A binder for this site had to cover exposed hydrophobic side chains set among aspartates and glutamates, whose carboxylates are costly to take out of water without hydrogen-bond partners. The surface was mostly helical and belonged to a MafI family immunity protein from Enterobacterales. Nothing was measured: all structures and outcomes here were computed predictions.

Target sequence: MFAERIISFGRKLNGKLDQGLLDGALDYIKFNEEPLALEILCDHICEYDINVSQAEYDEVIELAKDMGFDINDAPYKHMKDLVI

Starting binder, a 123-residue nanobody (VHH): QVQLVESGGGLVQAGGSLRLSCAASGFTVGSYPSGWYRQAPGKEREFVAAILLYSGSTYYADSVKGRFTISRDNAKNTVYLQMNSLKPEDTAVYYCAVHLGGREADSGNHQYWGQGTQVTVSS

Backbone model:
Amino acid sequence: MFAERIISFGRKLNGKLDQGLLDGALDYIKFNEEPLALEILCDHICEYDINVSQAEYDEVIELAKDMGFDINDAPYKHMKDLVI
Amino acid sequence: QVQLVESGGGLVQAGGSLRLSCAASGFTVGSYPSGWYRQAPGKEREFVAAILLYSGSTYYADSVKGRFTISRDNAKNTVYLQMNSLKPEDTAVYYCAVHLGGREADSGNHQYWGQGTQVTVSS
């Protein structure tokens, strides 16, 4: 359900985010901690200034909303500054 | 060599408090998300708490919210878990863990665990 959407989004970070960091974030899905997995991905995007497309941004924001996150809080509110 | 060493466990009566420490070596703890997990006898390992890098946000399993607090001291390269209002169901071996980037990790293994520290809460 959310797991597939989180993994699909994470694959779009291949080549942009360090693979070890990406794999580490996605590993939380194994612990049934899907919200934490998404939060860590977005935390990494902001920490490492990972640029995203408008489509990627729209995707992750919709996913965050669907999972019940407040997109006006960090890290989500800061991610729009990374859209190119 | 990456190493995580937990300490601070012990026997405590219900309603009591303990503070667990996770001392890290071979990497900088403040450069990665860190977490605490636990495993009771005959049960699967479960998530307890995590602290994130960029936001500094903390996350907790529902069973421990309001009672446990994760924190990080970068000067000591250490992550803490403050456990208050302990219940017998908190009895478990507690582990800290980290997922490292490729520069610090062994080839093919990005997840590192400590040896664990026993927490026993008597009724």

Numbering ran sequentially along each chain, not by an antibody scheme. In the starting model, the binder's CDR2 lay along the target from L36 to E47 and reached P75 and H78. CDR1 touched target L21, I40 and H44, CDR3 met the stretch from D18 to D27, and the binder's framework residues Y37 and F47 sat around target Y28. A script chose the replacements, making each mutant from the best design so far, called the parent.

Versus the parent, Y54F was predicted to bind about equally well. In CDR2, Y54 had rested against target D43, C46, E47, P75 and H78, with a hydrogen bond to H78. Phenylalanine, which lacks the hydroxyl, lost that bond and the P75 contact but kept the other packing and the backbone hydrogen bond to D43. Binder H110 left target G20, while binder H99 gained hydrogen bonds to target G24 and Y28, possibly compensating. The parent was retained.

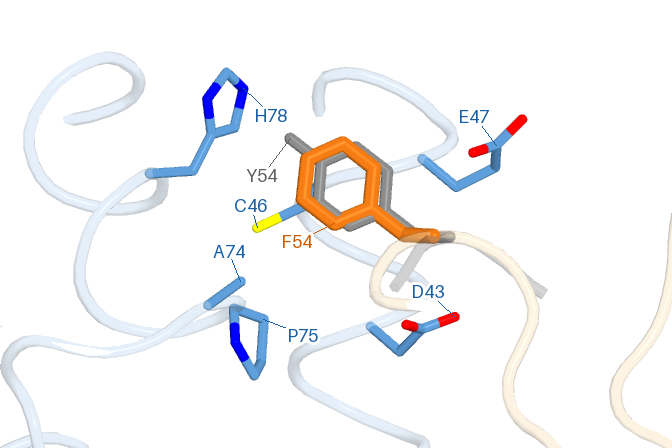
Y54F beside target D43, C46, E47, P75 and H78, with the old side chain in gray, the new in orange and target residues in blue. Here and below, any dashes link polar atoms that lie close in one sampled model; some don't hold up in repeat predictions, and the text doesn't count them.

Predicted binding after L53P was stronger. This CDR2 leucine had touched target E47 and made a backbone hydrogen bond to D43, whereas proline simply lay against D43. The contacts did not explain the gain, though proline's restricted backbone may have held the loop in a suitable shape. This mutant became the parent.

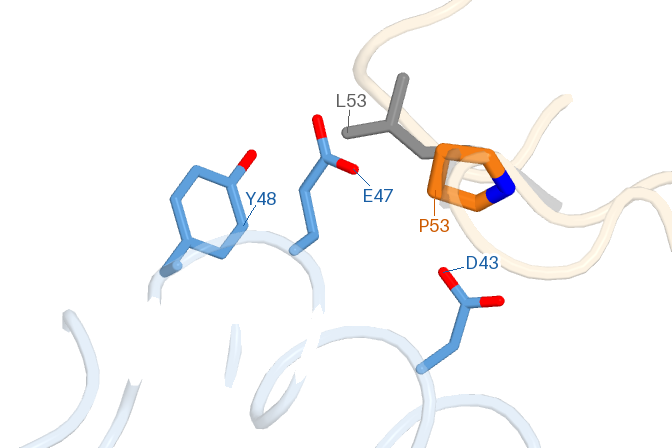
L53P with target D43, E47 and Y48.

Put simply, P53S/Y54R was expected to make the binder stick far less tightly. The mutant could not be placed reliably on the target, so its contacts were unknown. It removed both the proline against target D43 and the ring that reached H78, plausibly loosening CDR2 while spoiling its packing. It was discarded.

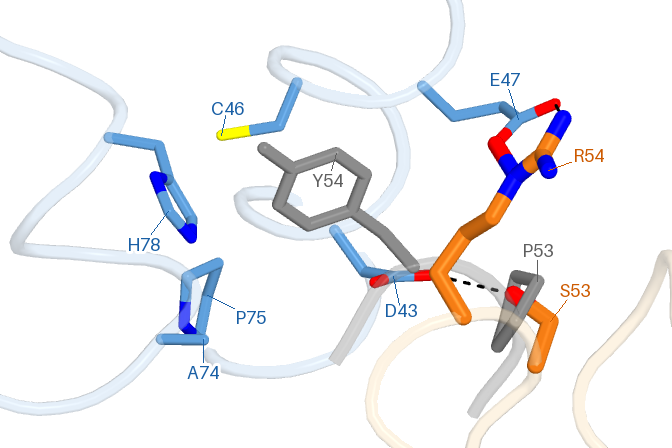
P53S/Y54R with target D43, C46, E47, P75 and H78.

With H99L/G101V on the binder, computed affinity decreased relative to the parent. In CDR3, leucine kept the histidine's contact with target G24, and valine leaned on target D18 and L21, which glycine had only grazed. However, binder G102 lost its backbone hydrogen bond to D18. The branched valine may have disturbed the loop, or the polar histidine may have been missed. Neither replacement was kept.

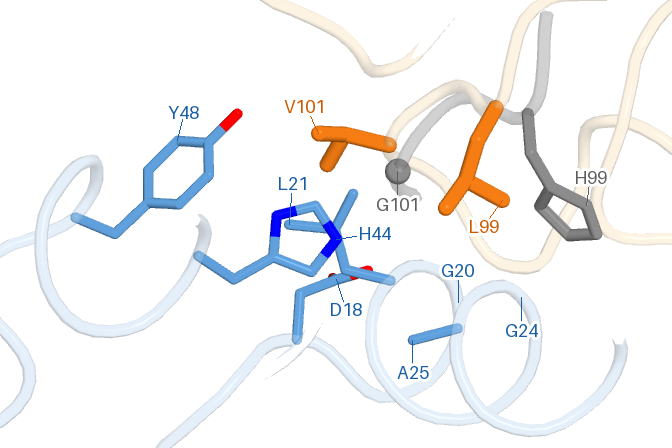
H99L/G101V with target D18, G20, L21, G24 and H44.

The Y54N/S55I mutant lost a great deal of predicted affinity and was dropped. No dependable binding arrangement emerged. In the parent, binder S55 had hydrogen-bonded to target D43 through both backbone and side chain. Isoleucine offered that carboxylate no hydroxyl, and asparagine lacked the broad face of the Y54 ring, so either could have contributed.

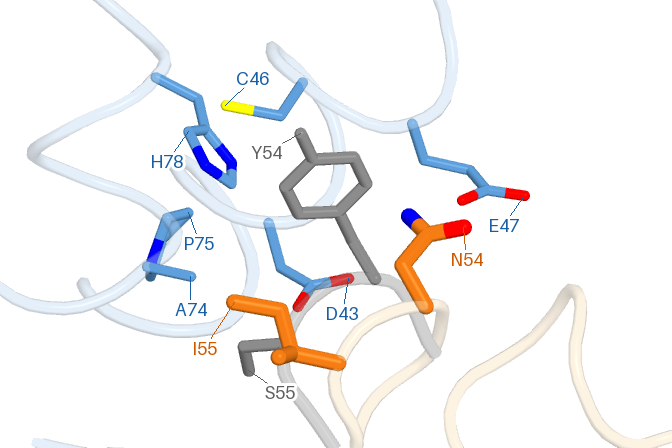
Y54N/S55I laid onto the parent's pose, with target D43, E47, A74 and H78.

The modelled outcome of P53W/S57P for engagement of the target was a large loss. Binder P53 had sat against target D43 and S57 had only brushed E39, but the mutant's position was uncertain. A bulky indole at one position and a new backbone restraint at the other may have reshaped CDR2. The parent stayed.

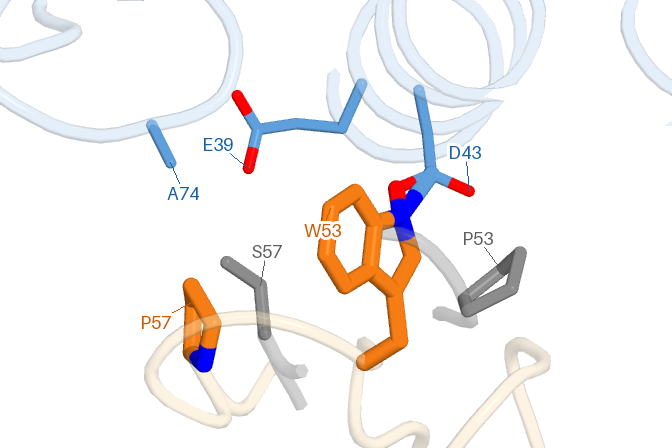
P53W/S57P with target E39, D43 and A74.

Versus the parent, Y54R/G101V was predicted to bind far worse, and it was set aside. No trustworthy complex showed what became of the ring's site around target C46 and H78, or of CDR3 near target D18. Arginine might have seemed a match for target D43 and E47, yet both mutants carrying it fared badly. That suggested charge could not substitute for ring packing, although Y54R was not tested alone.

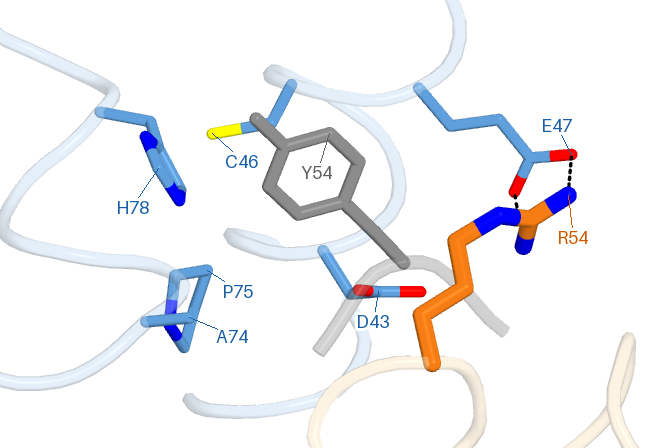
Y54R with target D43, C46, E47, P75 and H78.

Computed binding after P33Q/Y54I was weaker. The binder shifted on the target. In CDR1, P33 had lain on target I40 and H44, whereas glutamine hydrogen-bonded to the backbone of G24. Isoleucine left the tyrosine's site for target Y48. Binder L52 lost target L36 and E39, and P53 lost D43. New contacts, including binder Y59 on target I40, apparently did not make up for the displaced CDR2, and the parent was kept.

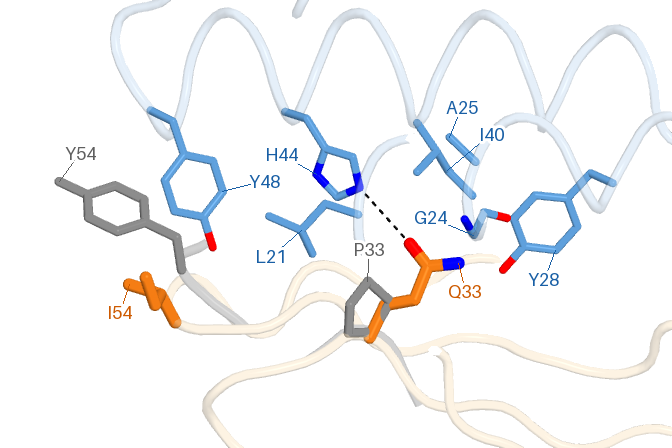
P33Q/Y54I with the parent laid onto the new pose, showing target G24, I40, H44 and Y48.

Y54F, now on the parent carrying P53, was predicted to make the binder stick less tightly. Again the hydrogen bond to target H78 and the contact with P75 disappeared. This time binder L52 also lost target L36, and H99 gained nothing in return, which may explain why a previously neutral replacement now had a cost. Tyrosine stayed.

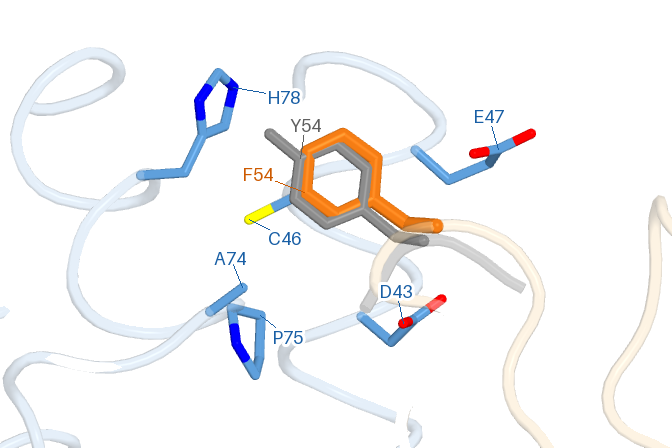
Y54F with target D43, C46, E47, P75 and H78.

With G101P/G102Y on the binder, modelled affinity increased relative to the parent. Proline settled against target D18 and L21, where glycine had hardly reached. Position 102 gave up its backbone hydrogen bond to D18, but the tyrosine covered target Q19, G20 and D23 and hydrogen-bonded to D23. Binder H110 also gained packing against D23, and binder S57 a hydrogen bond to target E39. A helical glycine such as G20 leaves room for a ring, and replacing both loop glycines probably stiffened CDR3. The pair was carried forward, with the credit shared.

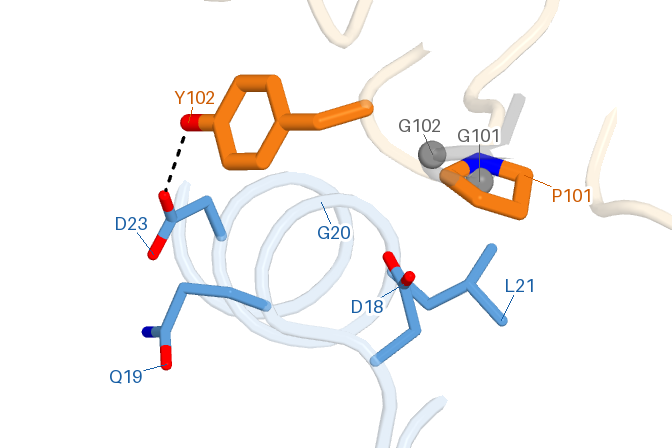
G101P/G102Y with target D18, Q19, G20, L21 and D23.

The L52H/H110T mutant lost much of its predicted affinity and was rejected. Its placement was too uncertain to read contacts from. Binder L52 had nestled among target L36, E39, I40 and D43, a partly hydrophobic patch that histidine may have suited poorly. In CDR3, H110 had touched target G20 and D23 and hydrogen-bonded to D27, a span perhaps too long for threonine.

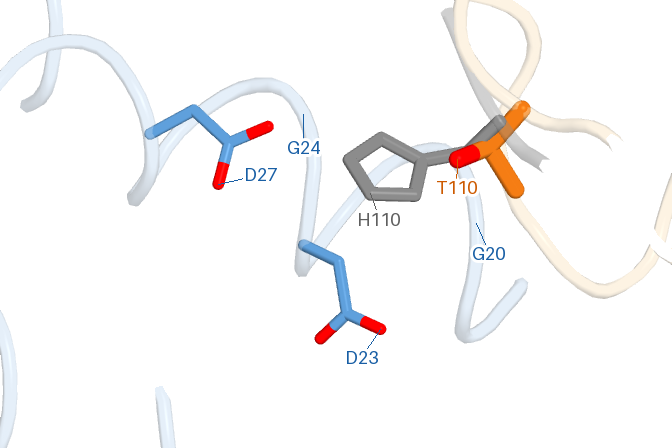
H110T laid onto the parent's pose, with target G20, D23, G24 and D27.

For Y32R, the predicted outcome was a large loss of engagement. In CDR1, Y32 had rested on target L21, and the mutant had no well-defined position. As a lone replacement, it tied the loss to position 32, where a flexible, charged side chain was presumably a poor substitute for a ring against leucine. The parent was unchanged.

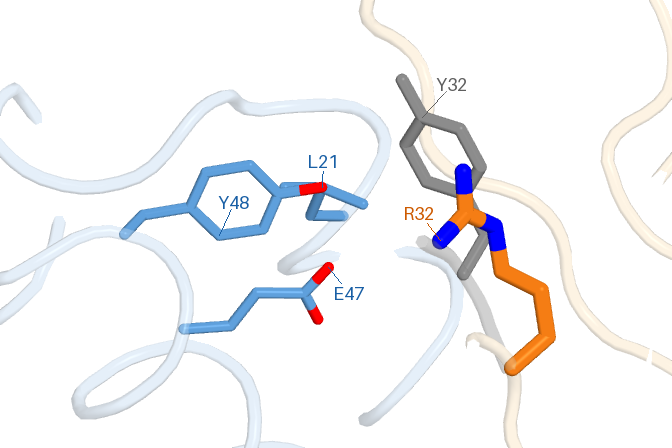
Y32R with target L21, E47 and Y48.

Versus the parent, Y32L/S57Y was computed to bind far worse, and it was not kept. The mutant could not be positioned with confidence. Leucine preserved hydrophobicity at position 32 but not the flat ring that had met target L21, while tyrosine may have crowded the spot where binder S57 had hydrogen-bonded to target E39. The two effects could not be separated.

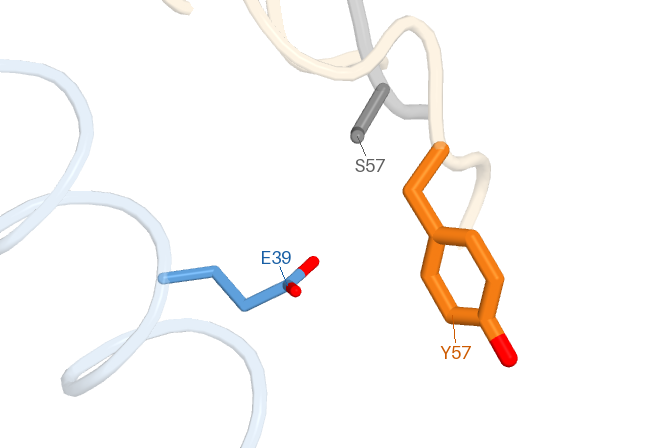
S57Y with target E39.

Expected binding after P101E/Y102F was much weaker. With no reliable complex, only the parent's contacts offered clues. Glutamate would have brought negative charge near target D18 and L21 while removing proline's restraint, and phenylalanine lacked a hydroxyl to offer target D23. Binder P101 and Y102 were retained.

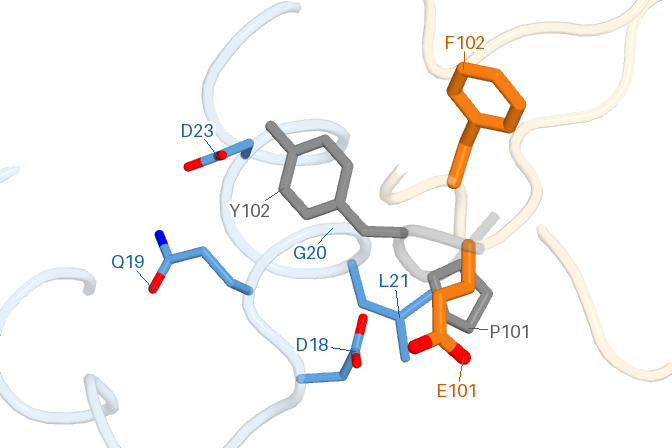
P101E/Y102F with target D18, Q19, G20, L21 and D23.

Put simply, P33V/Y54F was predicted to make the binder stick more tightly. Valine kept the proline's contact with target I40 but not H44. F54 lost the hydrogen bond to target H78, yet this time kept all the tyrosine's packing partners, including P75. Binder P53 gained target E47, while L52 lost L36 and S57 lost its bond to E39. Since Y54F alone had not helped earlier parents, valine or the altered CDR3 may have let the ring seat differently, but the contacts did not settle this. The mutant became the parent.

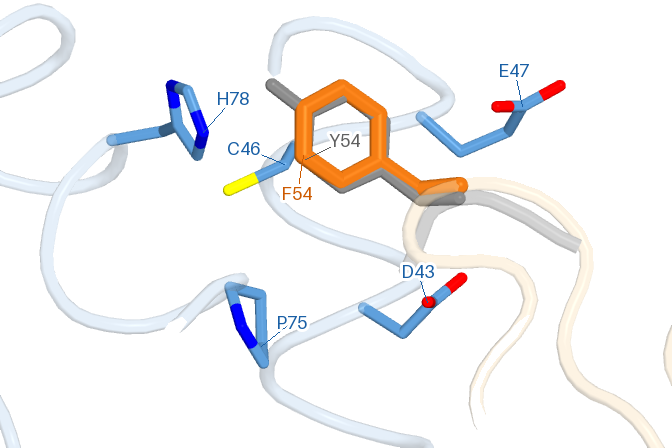
Y54F with target D43, C46, E47, P75 and H78.

With Y32R/H99E on the binder, predicted affinity decreased relative to the parent. Arginine lost the tyrosine's contact with target L21 and found no stable partner. Binder H99 had lain on target G24 and Y28, bonding to the G24 backbone, whereas glutamate touched L21 and hydrogen-bonded to H44. Binder P101 came away from target D18 and L21, and Y102 from Q19, suggesting a loosened CDR3. The mutant was discarded.

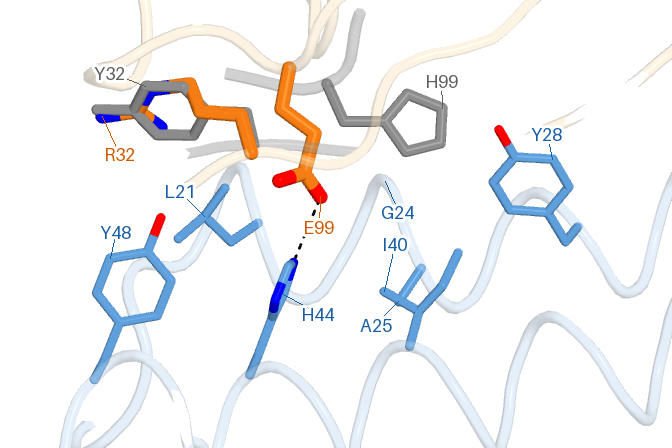
Y32R/H99E with target L21, G24, Y28, H44 and Y48.

The best design overall carried P33V/L53P/Y54F/G101P/G102Y. It was predicted to bind far better than the start, with moderate confidence in its modelled interface.

Final sequence: QVQLVESGGGLVQAGGSLRLSCAASGFTVGSYVSGWYRQAPGKEREFVAAILPFSGSTYYADSVKGRFTISRDNAKNTVYLQMNSLKPEDTAVYYCAVHLPYREADSGNHQYWGQGTQVTVSS

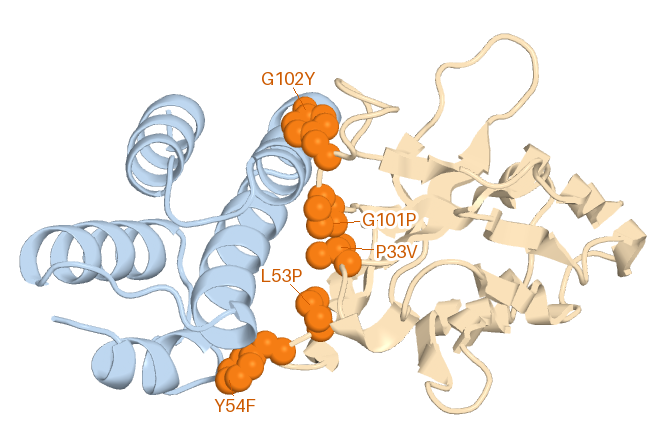
The final complex, with the target in pale blue, the binder in pale orange and side chains that differ from the start as orange spheres.

The predictions favored a binder that covered the target's helices with rings and hydrophobic side chains and met its carboxylates with hydrogen-bond donors. In CDR2, that meant leucine at 52 against target I40, proline at 53, an aromatic ring at 54 reaching target P75 and H78, and serine at 55 bonding to target D43. Whether tyrosine or phenylalanine suited position 54 depended on the rest of the binder. In CDR1, tyrosine at 32 covered target L21 and a small nonpolar residue at 33 met I40. In CDR3, the favored pair was proline at 101 on target D18 and L21 with tyrosine at 102 bonding to D23, alongside histidines at 99 and 110. Framework Y37 and F47 flanked target Y28 but were never varied.

The predictions disfavored arginine at binder position 32, despite the acidic target. On the weaker evidence of paired replacements, they also argued against nonaromatic residues at 54, glutamate at 99 or 101, histidine at 52, and bulky substitutes for the small CDR2 side chains at 53, 55 and 57.